# Editing a nanobody against an HPt domain

The target was an HPt domain-containing protein from Alteromonadaceae.

Target sequence: MNDFPVLDKETALSRLANNHSLYNKVLVMFTEQAGEMLTMLEALPQDQIADQHLALHSLKGSAGEVGATRLFYTLQQIDQTLKTAPEHVTADQIEDVIAEIRRILNITAPGNPAA

Starting nanobody, numbered sequentially along the chain: DVQLVESGGGLVNPGGSLRLSCAASGRNIGFFITGWFRQAPGKEREFVVAITGRGRTNDAVSLEGRFTISRDNAKNTVYLQINSLRPEDTAVYYCASGNDIIGFFTGRPEDWDYWGQGTLVTVSS

A model of the two together, with the target as the first chain:
């Protein structure tokens, strides 16, 4: 998992016939979705995270579309736990999702690193 | 199980307006992409308009803004407002749901997961 890039833009672009305009639109919508998830995960008690299964599943799909490969596999792990044994979701799984969302949002932030 | 049920179709005069409804179940429209397509007799299914769970919209440029999508999250229902109706708008209108951001922008039917049965809109000529 940690050997995957945070964002595999080249692979995602190739699936879109290198349409940069489309990719950028998809990426913007993904980062908005990811930011909402981050805010929610930071605010909710752990025992309420299972109520967000559909939202987490949706974000997993979006991460795959933009090439957010690390986040995709992190979400896949918690998605599987939520499908089979929601009470087994751990604090570590939630923290891993939070960390990977922060990482992808940091590298996709608009402008230069100084901004 | 995801189900999408369209309603509100009917016969209308040119220049009139109509509002279609799509009641969704098994999928929360606040977290998925919902859209409207239409299929005129003898033509392929074409994209009309879509809305994301966050409320962003995308409409087909060829329809000149006459079609407006909206939603009511409390009722898990999406609406299509059709204004300035023309005979060429006669079609079966389909509600669709997807998880694919790409489908929201491209409007390709193959990028959408679930479909309603359709509701017929007839605009008299």
């Amino acid at each position: 998992m940690n050997d995957f890039p945070v964002l595999d833009k080249e692979t995602a672009l190739s699936r879109l016939a290198n349409n940069h305009s489309l990719y950028n639109k998809v990426l913007v919508m993904f980062t908005e979705q990811a930011g909402e998830m981050l805010t929610m995960l930071e605010a909710l008690p752990q025992d309420q995270i299972a109520d967000q299964h559909l939202a987490l599943h949706s974000l997993k799909g979006s991460a795959g579309e933009v090439g957010a490969t690390r986040l995709f596999y992190t979400l896949q792990q918690i998605d599987q736990t939520l499908k089979t044994a929601p009470e087994h979701v751990t604090a570590d799984q939630i923290e891993d999702v939070i960390a990977e969302i922060r990482r992808i949002l940091n590298i996709t932030a608009p402008g230069n690193p100084a901004a | 199980d995801v189900q999408l049920v369209e309603s509100g179709g009917g016969l209308v005069n040119p220049g009139g307006s109509l509002r279609l409804s799509c009641a969704a179940s098994g999928r929360n429209i606040g977290f998925f992409i919902t859209g409207w397509f239409r299929q005129a007799p003898g033509k392929e299914r074409e994209f009309v308009v879509a809305i994301t769970g966050r409320g962003r919209t995308n409409d087909a440029v060829s329809l000149e803004g006459r079609f407006t999508i909206s939603r009511d999250n409390a009722k898990n229902t999406v609406y299509l407002q059709i204004n300035s109706l023309r005979p060429e708008d006669t079609a079966v209108y389909y509600c669709a749901s997807g998880n694919d951001i790409i489908g929201f922008f491209t409007g390709r039917p193959e990028d959408w997961d679930y479909w309603g049965q359709g509701t017929l809109v007839t605009v008299s000529s």

All structures and binding effects described here were computed, not measured.

## CDR3 and its neighbouring loops

Mutant 1 carried p.Ile101Arg, and predicted binding was reduced. In the starting binder, Ile101 of CDR3 lay against target Val26, Met29 and Ser62, while its backbone hydrogen-bonded to Glu65. The mutant could not be placed reliably, perhaps because a long, charged side chain suited this largely nonpolar site poorly.

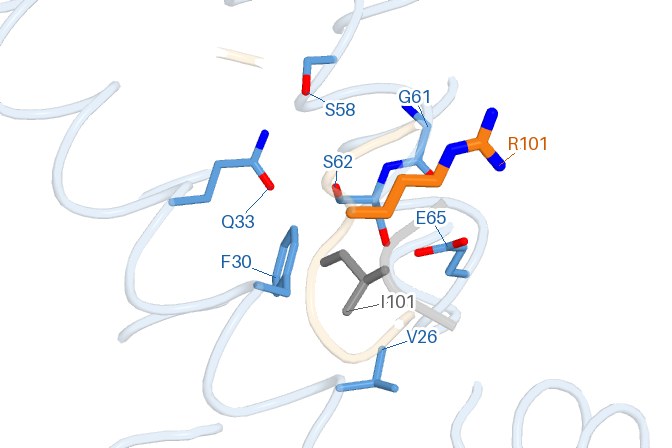
The p.Ile101Arg edit overlaid on the earlier pose, with the old side chain gray, the new one orange and target residues, including Val26, Ser62 and Glu65, blue. The close-ups each come from a single predicted structure, whose polar contacts are dashed; some don't hold up in repeat predictions, and the text doesn't count them.

In mutant 2, p.Ile102Phe was predicted to be damaging. Binder Ile102 had touched target Leu16 and Glu65, and with phenylalanine the binding position became uncertain. Both side chains are hydrophobic, so size or shape probably mattered.

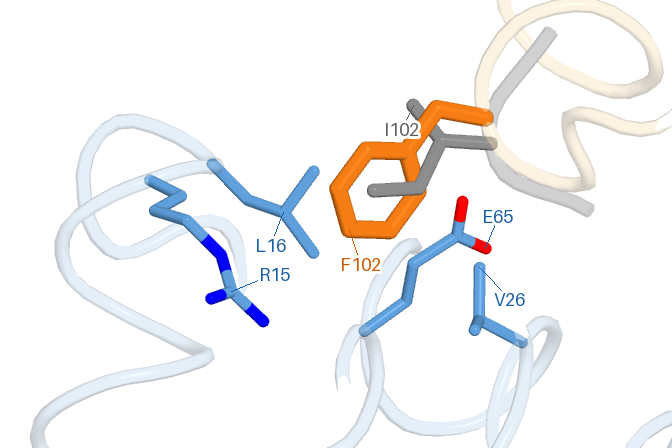
The p.Ile102Phe edit beside target Arg15, Leu16, Val26 and Glu65.

Mutant 3 combined p.Phe32Tyr with p.Ile101Pro and came out behind in the prediction. No dependable complex emerged. Phe32, in the binder's CDR1, had no lasting contact to lose. Proline at 101 was the likelier cause, since it constrains the backbone and offers less surface to target Val26 and Met29.

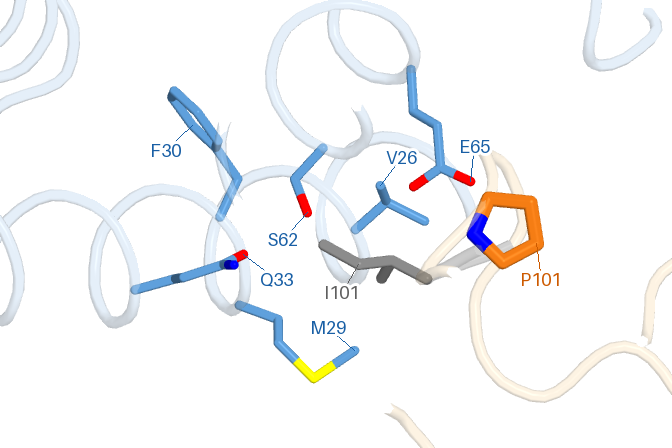
The p.Ile101Pro edit overlaid on the earlier pose, near target Val26, Met29 and Glu65.

With p.Ile102Leu, mutant 4, computed binding went down. Leucine merely moves a branch of the side chain, yet the binder's placement became unreliable. The surface at target Leu16 and Glu65 seemed to favor isoleucine's particular shape.

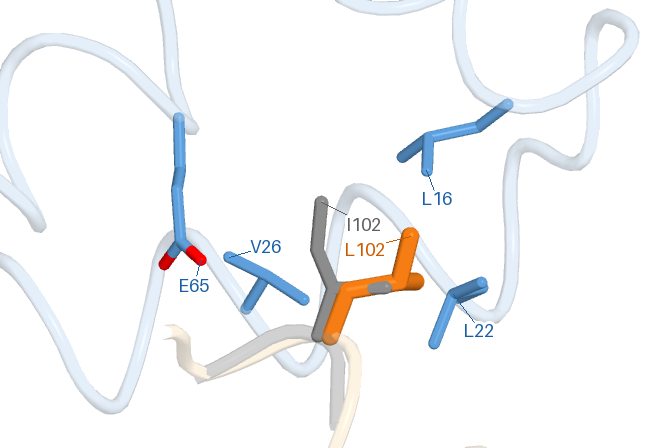
The p.Ile102Leu edit overlaid on the earlier pose, near target Leu16, Leu22 and Glu65.

The predicted effect of p.Phe31Met and p.Arg56Leu, in mutant 5, was negative. Binder Phe31 had rested on target Ala55, with a backbone hydrogen bond to Ser58, and Arg56 of CDR2 had formed a salt bridge with target Glu32. Losing the ring, the charge or both could explain why no clear binding position remained.

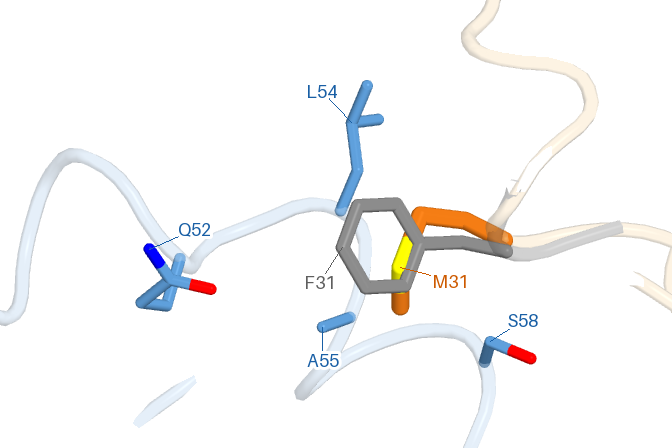
The p.Phe31Met edit overlaid on the earlier pose, near target Ala55 and Ser58.

Mutant 6 introduced p.Ile101Tyr and p.Phe105Tyr, which reduced predicted binding. Binder Phe105 had covered target Leu22, Lys25, Val26 and Met29, sharing the last two with Ile101. The new complex was uncertain, and the added bulk and hydroxyl groups may have been hard to bury against this helix.

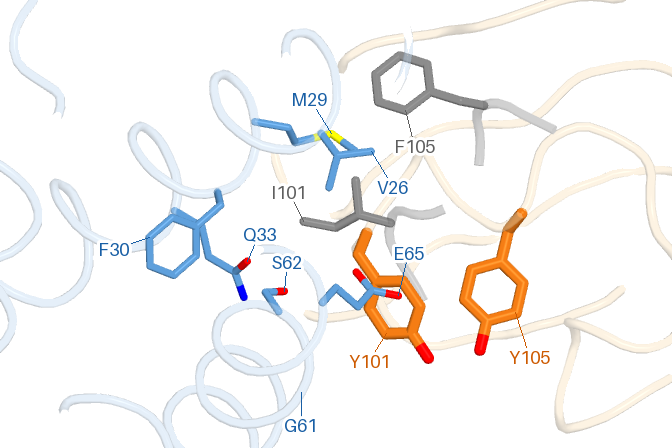
The p.Ile101Tyr and p.Phe105Tyr edits overlaid on the earlier pose, near target Val26, Met29 and Ser62.

Together, p.Asp100His and p.Phe105Trp left mutant 7 behind in the prediction. Histidine removed a negative charge that had sat close to target Glu65, but the binder found no trustworthy placement. Any relief may have been outweighed by fitting the larger tryptophan against target Leu22 and Val26.

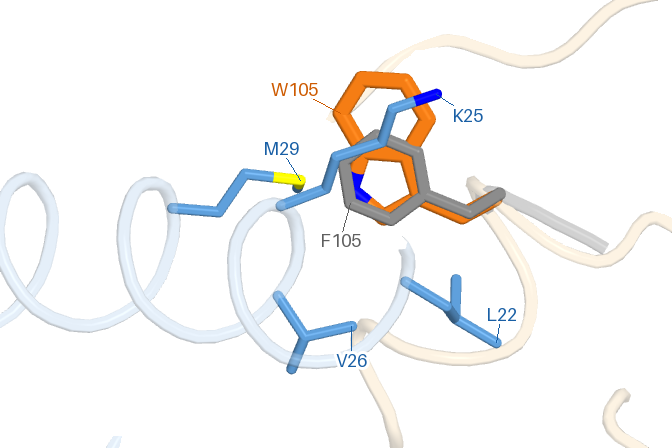
The p.Phe105Trp edit beside target Leu22, Lys25, Val26 and Met29.

Mutant 8 paired p.Phe31Val with p.Asn99Tyr, and computed binding went down. One edit shrank the side chain on target Ala55, and the other replaced a small amide, hydrogen-bonded to target Ser58, with a large ring. The modelled complex was too uncertain to implicate either. The starting nanobody remained the best design so far.

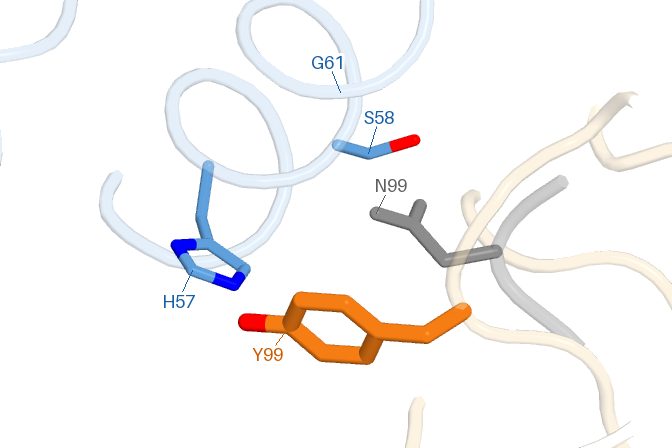
The p.Asn99Tyr edit overlaid on the earlier pose, near target His57, Ser58 and Gly61.

## The target's glutamates

In mutant 9, p.Arg56Ser and p.Asp100Asn improved predicted binding. Binder Ser56 gave up the salt bridge to target Glu32, while Asn100 stayed against target Glu65 without aspartate's like charge. Relief of repulsion plausibly outweighed the lost bridge, although neither edit was tested alone. Both were carried forward.

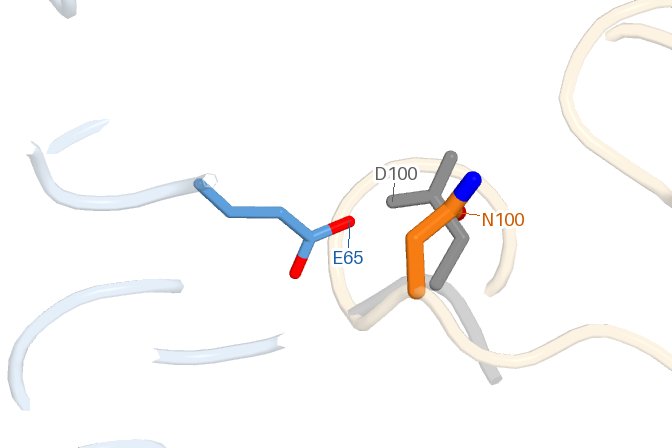
The p.Asp100Asn edit beside target Glu65.

Mutant 10 added p.Asn100Leu, and the predicted effect was positive. Leucine kept the contact with target Glu65 and also reached Gly61, while binder Ile102 shifted from target Glu65 to Leu22. Glycine leaves a helix surface exposed, and a nonpolar side chain probably covered it better. This became the best design so far.

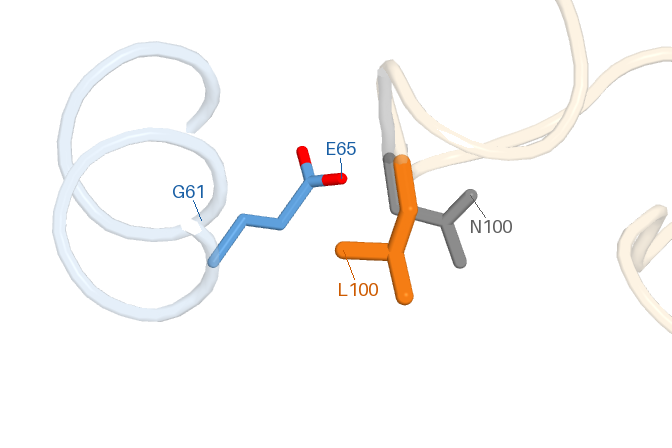
The p.Asn100Leu edit beside target Gly61 and Glu65.

The edits of mutant 11, p.Arg54Asn and p.Leu100Lys, were predicted to be damaging. Binder Arg54 had formed salt bridges with target Glu32 and Glu36, which the short, neutral asparagine only grazed. Lys100 lost target Gly61 and touched Glu65 without forming a salt bridge. Neither edit was kept.

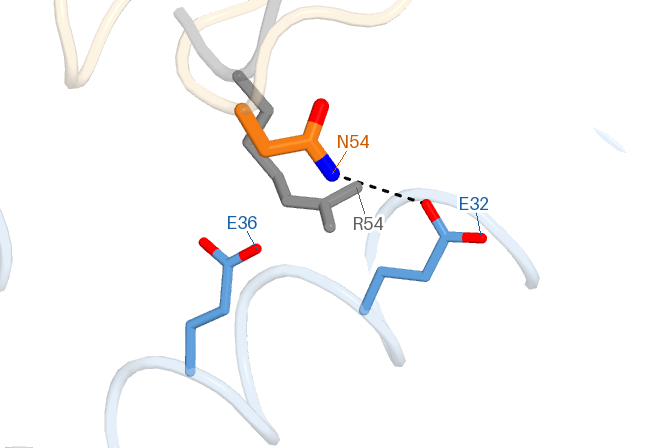
The p.Arg54Asn edit beside target Glu32 and Glu36.

Mutant 12, with p.Thr52Leu and p.Arg54Asn, came out far behind in the prediction and was discarded. A hydrogen bond to target Glu32 replaced the arginine's salt bridges. Leu52 met target Met29 as threonine had, but binder Phe104 lost that methionine, suggesting crowding. A new contact between binder Phe32 and target His57 did not compensate.

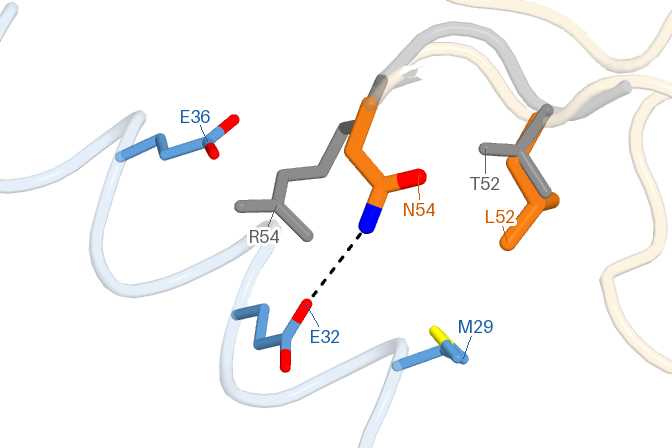
The p.Arg54Asn and p.Thr52Leu edits beside target Met29, Glu32 and Glu36.

With p.Ser56Arg and p.Gly103Pro, mutant 13, computed binding went up. The restored Arg56 regained its salt bridge to target Glu32 and leaned on Met29. Pro103 only brushed target Glu65 but may have stiffened CDR3, where Ile102 exchanged target Leu22 for Val26 and Glu65. Either edit could have been responsible, and both were retained.

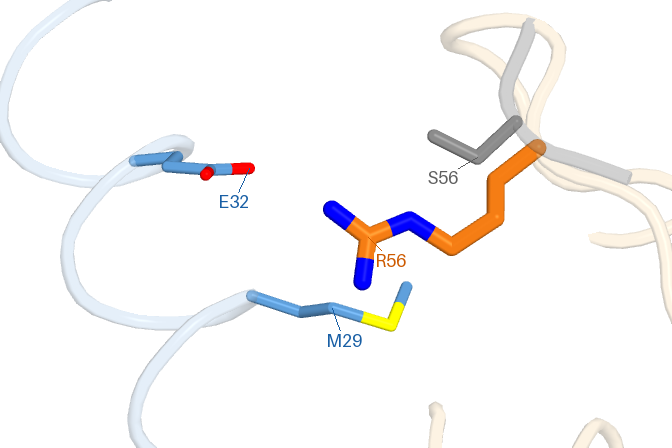
The p.Ser56Arg edit beside target Met29 and Glu32.

## CDR1 and the helix bearing Leu54

Mutant 14 brought p.Phe32Gln and p.Gly98Ser, a pair predicted to be advantageous. Binder Phe32 had by then settled against target Leu54 and Ser58. Glutamine kept the Leu54 contact and hydrogen-bonded to Ser58, while binder Ser98 made no lasting target contact. Elsewhere, binder Val2, Phe31 and Asn99 gained contacts with target Leu54, Glu36 and His57, respectively, though Phe31 lost its backbone bond to Ser58. The benefit may have come from this broader adjustment, and both edits entered the best design so far.

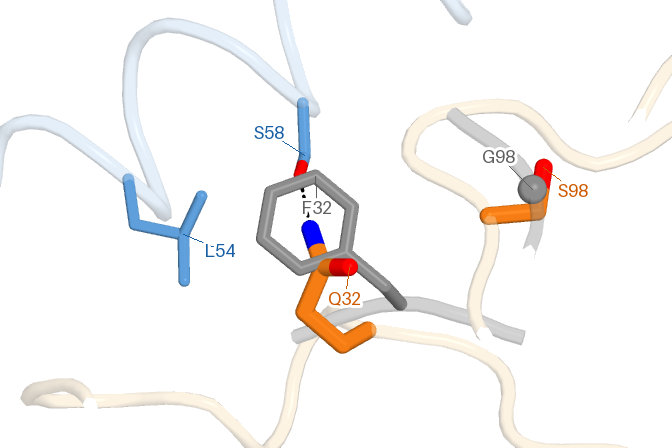
The p.Phe32Gln and p.Gly98Ser edits with target Leu54 and Ser58.

For mutant 15, p.Arg27Lys with p.Thr52Phe, the predicted effect was strongly negative. Lys27 lost arginine's contact with target Asp51, while Phe52 stayed on Met29. Binder Val2 left target Leu54, and Phe31 left Glu36 and Ala55, although Gln32 reached target Gln33 and Asn99 gained a backbone bond to Ser58. The bulky ring may have displaced the binder. Both edits were dropped.

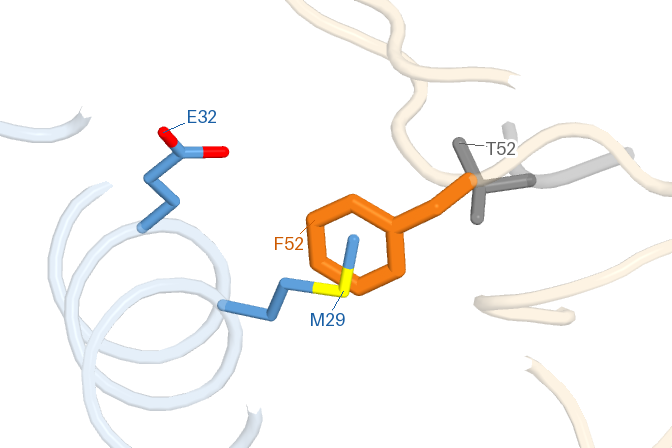
The p.Thr52Phe edit beside target Met29 and Glu32.

Mutant 16 carried p.Arg27Tyr and p.Leu100Tyr, and predicted binding was essentially unchanged. Position 27 traded target Asp51 for Leu54, which binder Val2 released. Tyr100 covered target Gly61 and Glu65 as leucine had, and Asn99 gained a backbone bond to Ser58. Both sites seemed to accept a ring, though opposing effects could have cancelled. The best design so far stood.

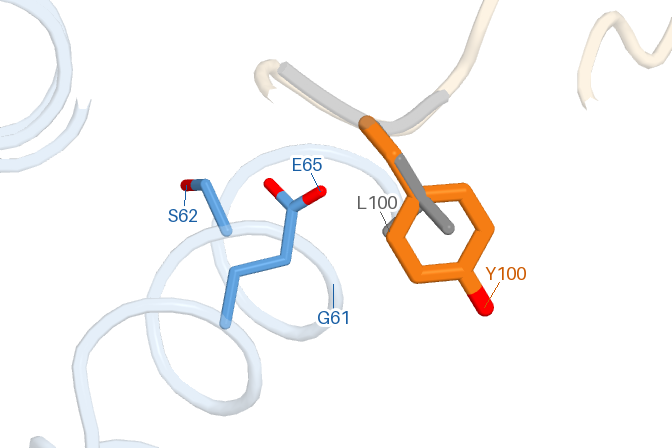
The p.Leu100Tyr edit beside target Gly61, Ser62 and Glu65.

## The hydrophobic centre of CDR3

In mutant 17, p.Leu100Asn and p.Ile102Asn sent computed binding sharply down, and neither was kept. Binder Leu100 had covered target Gly61 and Glu65, while Ile102 had touched Leu16, Val26 and Glu65, with a backbone bond to the last. With polar amides at both positions, no reliable complex formed. Mutant 10 had already favored leucine over asparagine at 100, and losing Ile102 probably added to the cost.

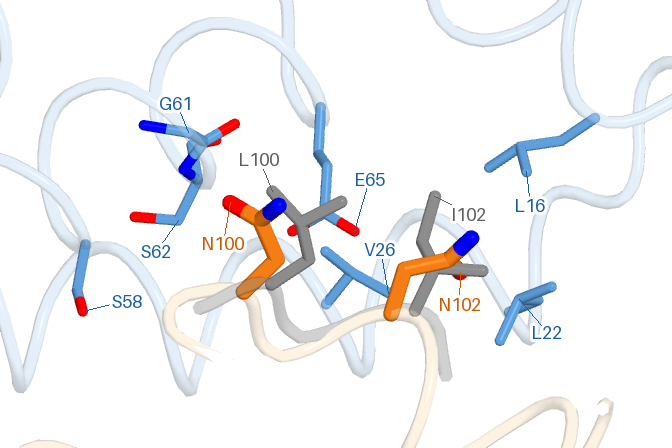
The p.Ile102Asn and p.Leu100Asn edits overlaid on the earlier pose, near target Leu16, Val26, Gly61 and Glu65.

Mutant 18 combined p.Thr52Trp with p.Ile101Gln, and predicted binding was greatly reduced. Binder Ile101 had been nestled among target Val26, Met29, Phe30, Gln33 and Ser62. A polar group there, a large ring beside Met29, or both could explain why the binder's position became doubtful. The pair was set aside.

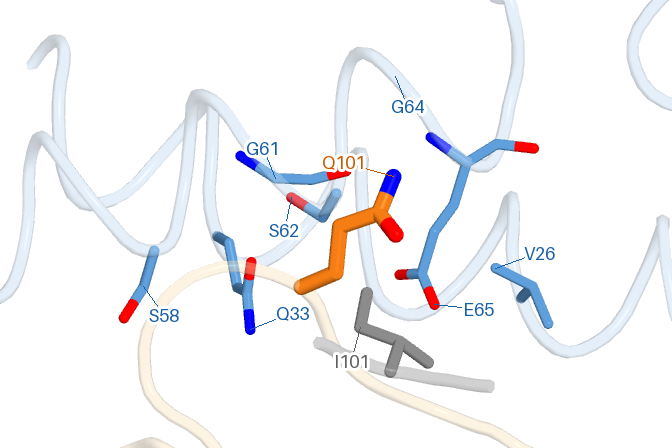
The p.Ile101Gln edit overlaid on the earlier pose, near target Val26, Gln33 and Ser62.

With p.Ile101Phe and p.Tyr114Gly, mutant 19 came out behind in the prediction. Phe101 kept the backbone bond to target Glu65 but lost Val26 and Phe30, suggesting that a flat ring fitted less well than a branched chain. Gly114 lacked tyrosine's light touch on target Leu54. Binder Val2 and Gln32 also lost Leu54, and Phe31 lost Glu36.

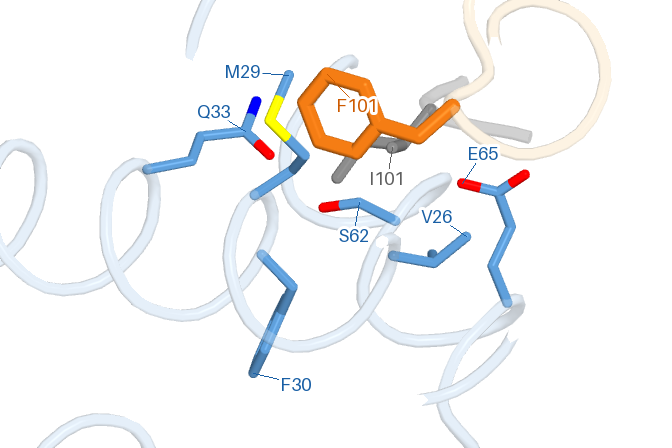
The p.Ile101Phe edit beside target Val26, Met29, Phe30 and Glu65.

## The interface as a whole

Mutant 14 was the best design overall, far ahead of the start in the prediction. Its net edits were p.Phe32Gln, p.Gly98Ser, p.Asp100Leu and p.Gly103Pro, position 56 having returned to arginine.

Final sequence: DVQLVESGGGLVNPGGSLRLSCAASGRNIGFQITGWFRQAPGKEREFVVAITGRGRTNDAVSLEGRFTISRDNAKNTVYLQINSLRPEDTAVYYCASSNLIIPFFTGRPEDWDYWGQGTLVTVSS

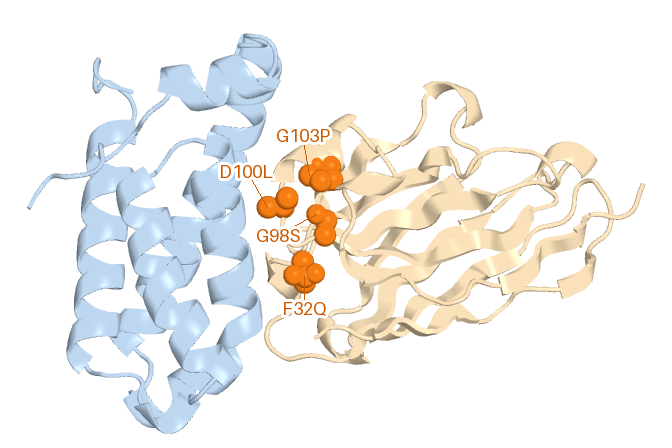
The final complex, with the target pale blue, the binder pale orange and side chains that differ from the start as orange spheres.

The predictions favored a hydrophobic CDR3 spread across target Leu16, Leu22, Val26, Met29 and Phe30. Binder Ile101 and Ile102 formed its centre and hydrogen-bonded through their backbones to target Glu65, with Phe104 and Phe105 alongside. At binder position 100, they favored an uncharged side chain able to cover target Gly61, such as leucine or possibly tyrosine.

Around this centre, the preferred model placed binder Arg54 against target Glu32 and Glu36, Arg56 against Glu32, and the small Thr52 against Met29. Binder Phe31 spanned the helices bearing target Met37 and Ala55, while the amides of Gln32 and Asn99 hydrogen-bonded to target Ser58.

The predictions argued against replacing either isoleucine, even with leucine at 102. Less directly, because the evidence came from paired edits, they also disfavored a negative charge at 100, bulk at 52 or 99, and the loss of Phe31, Arg54 or Phe105.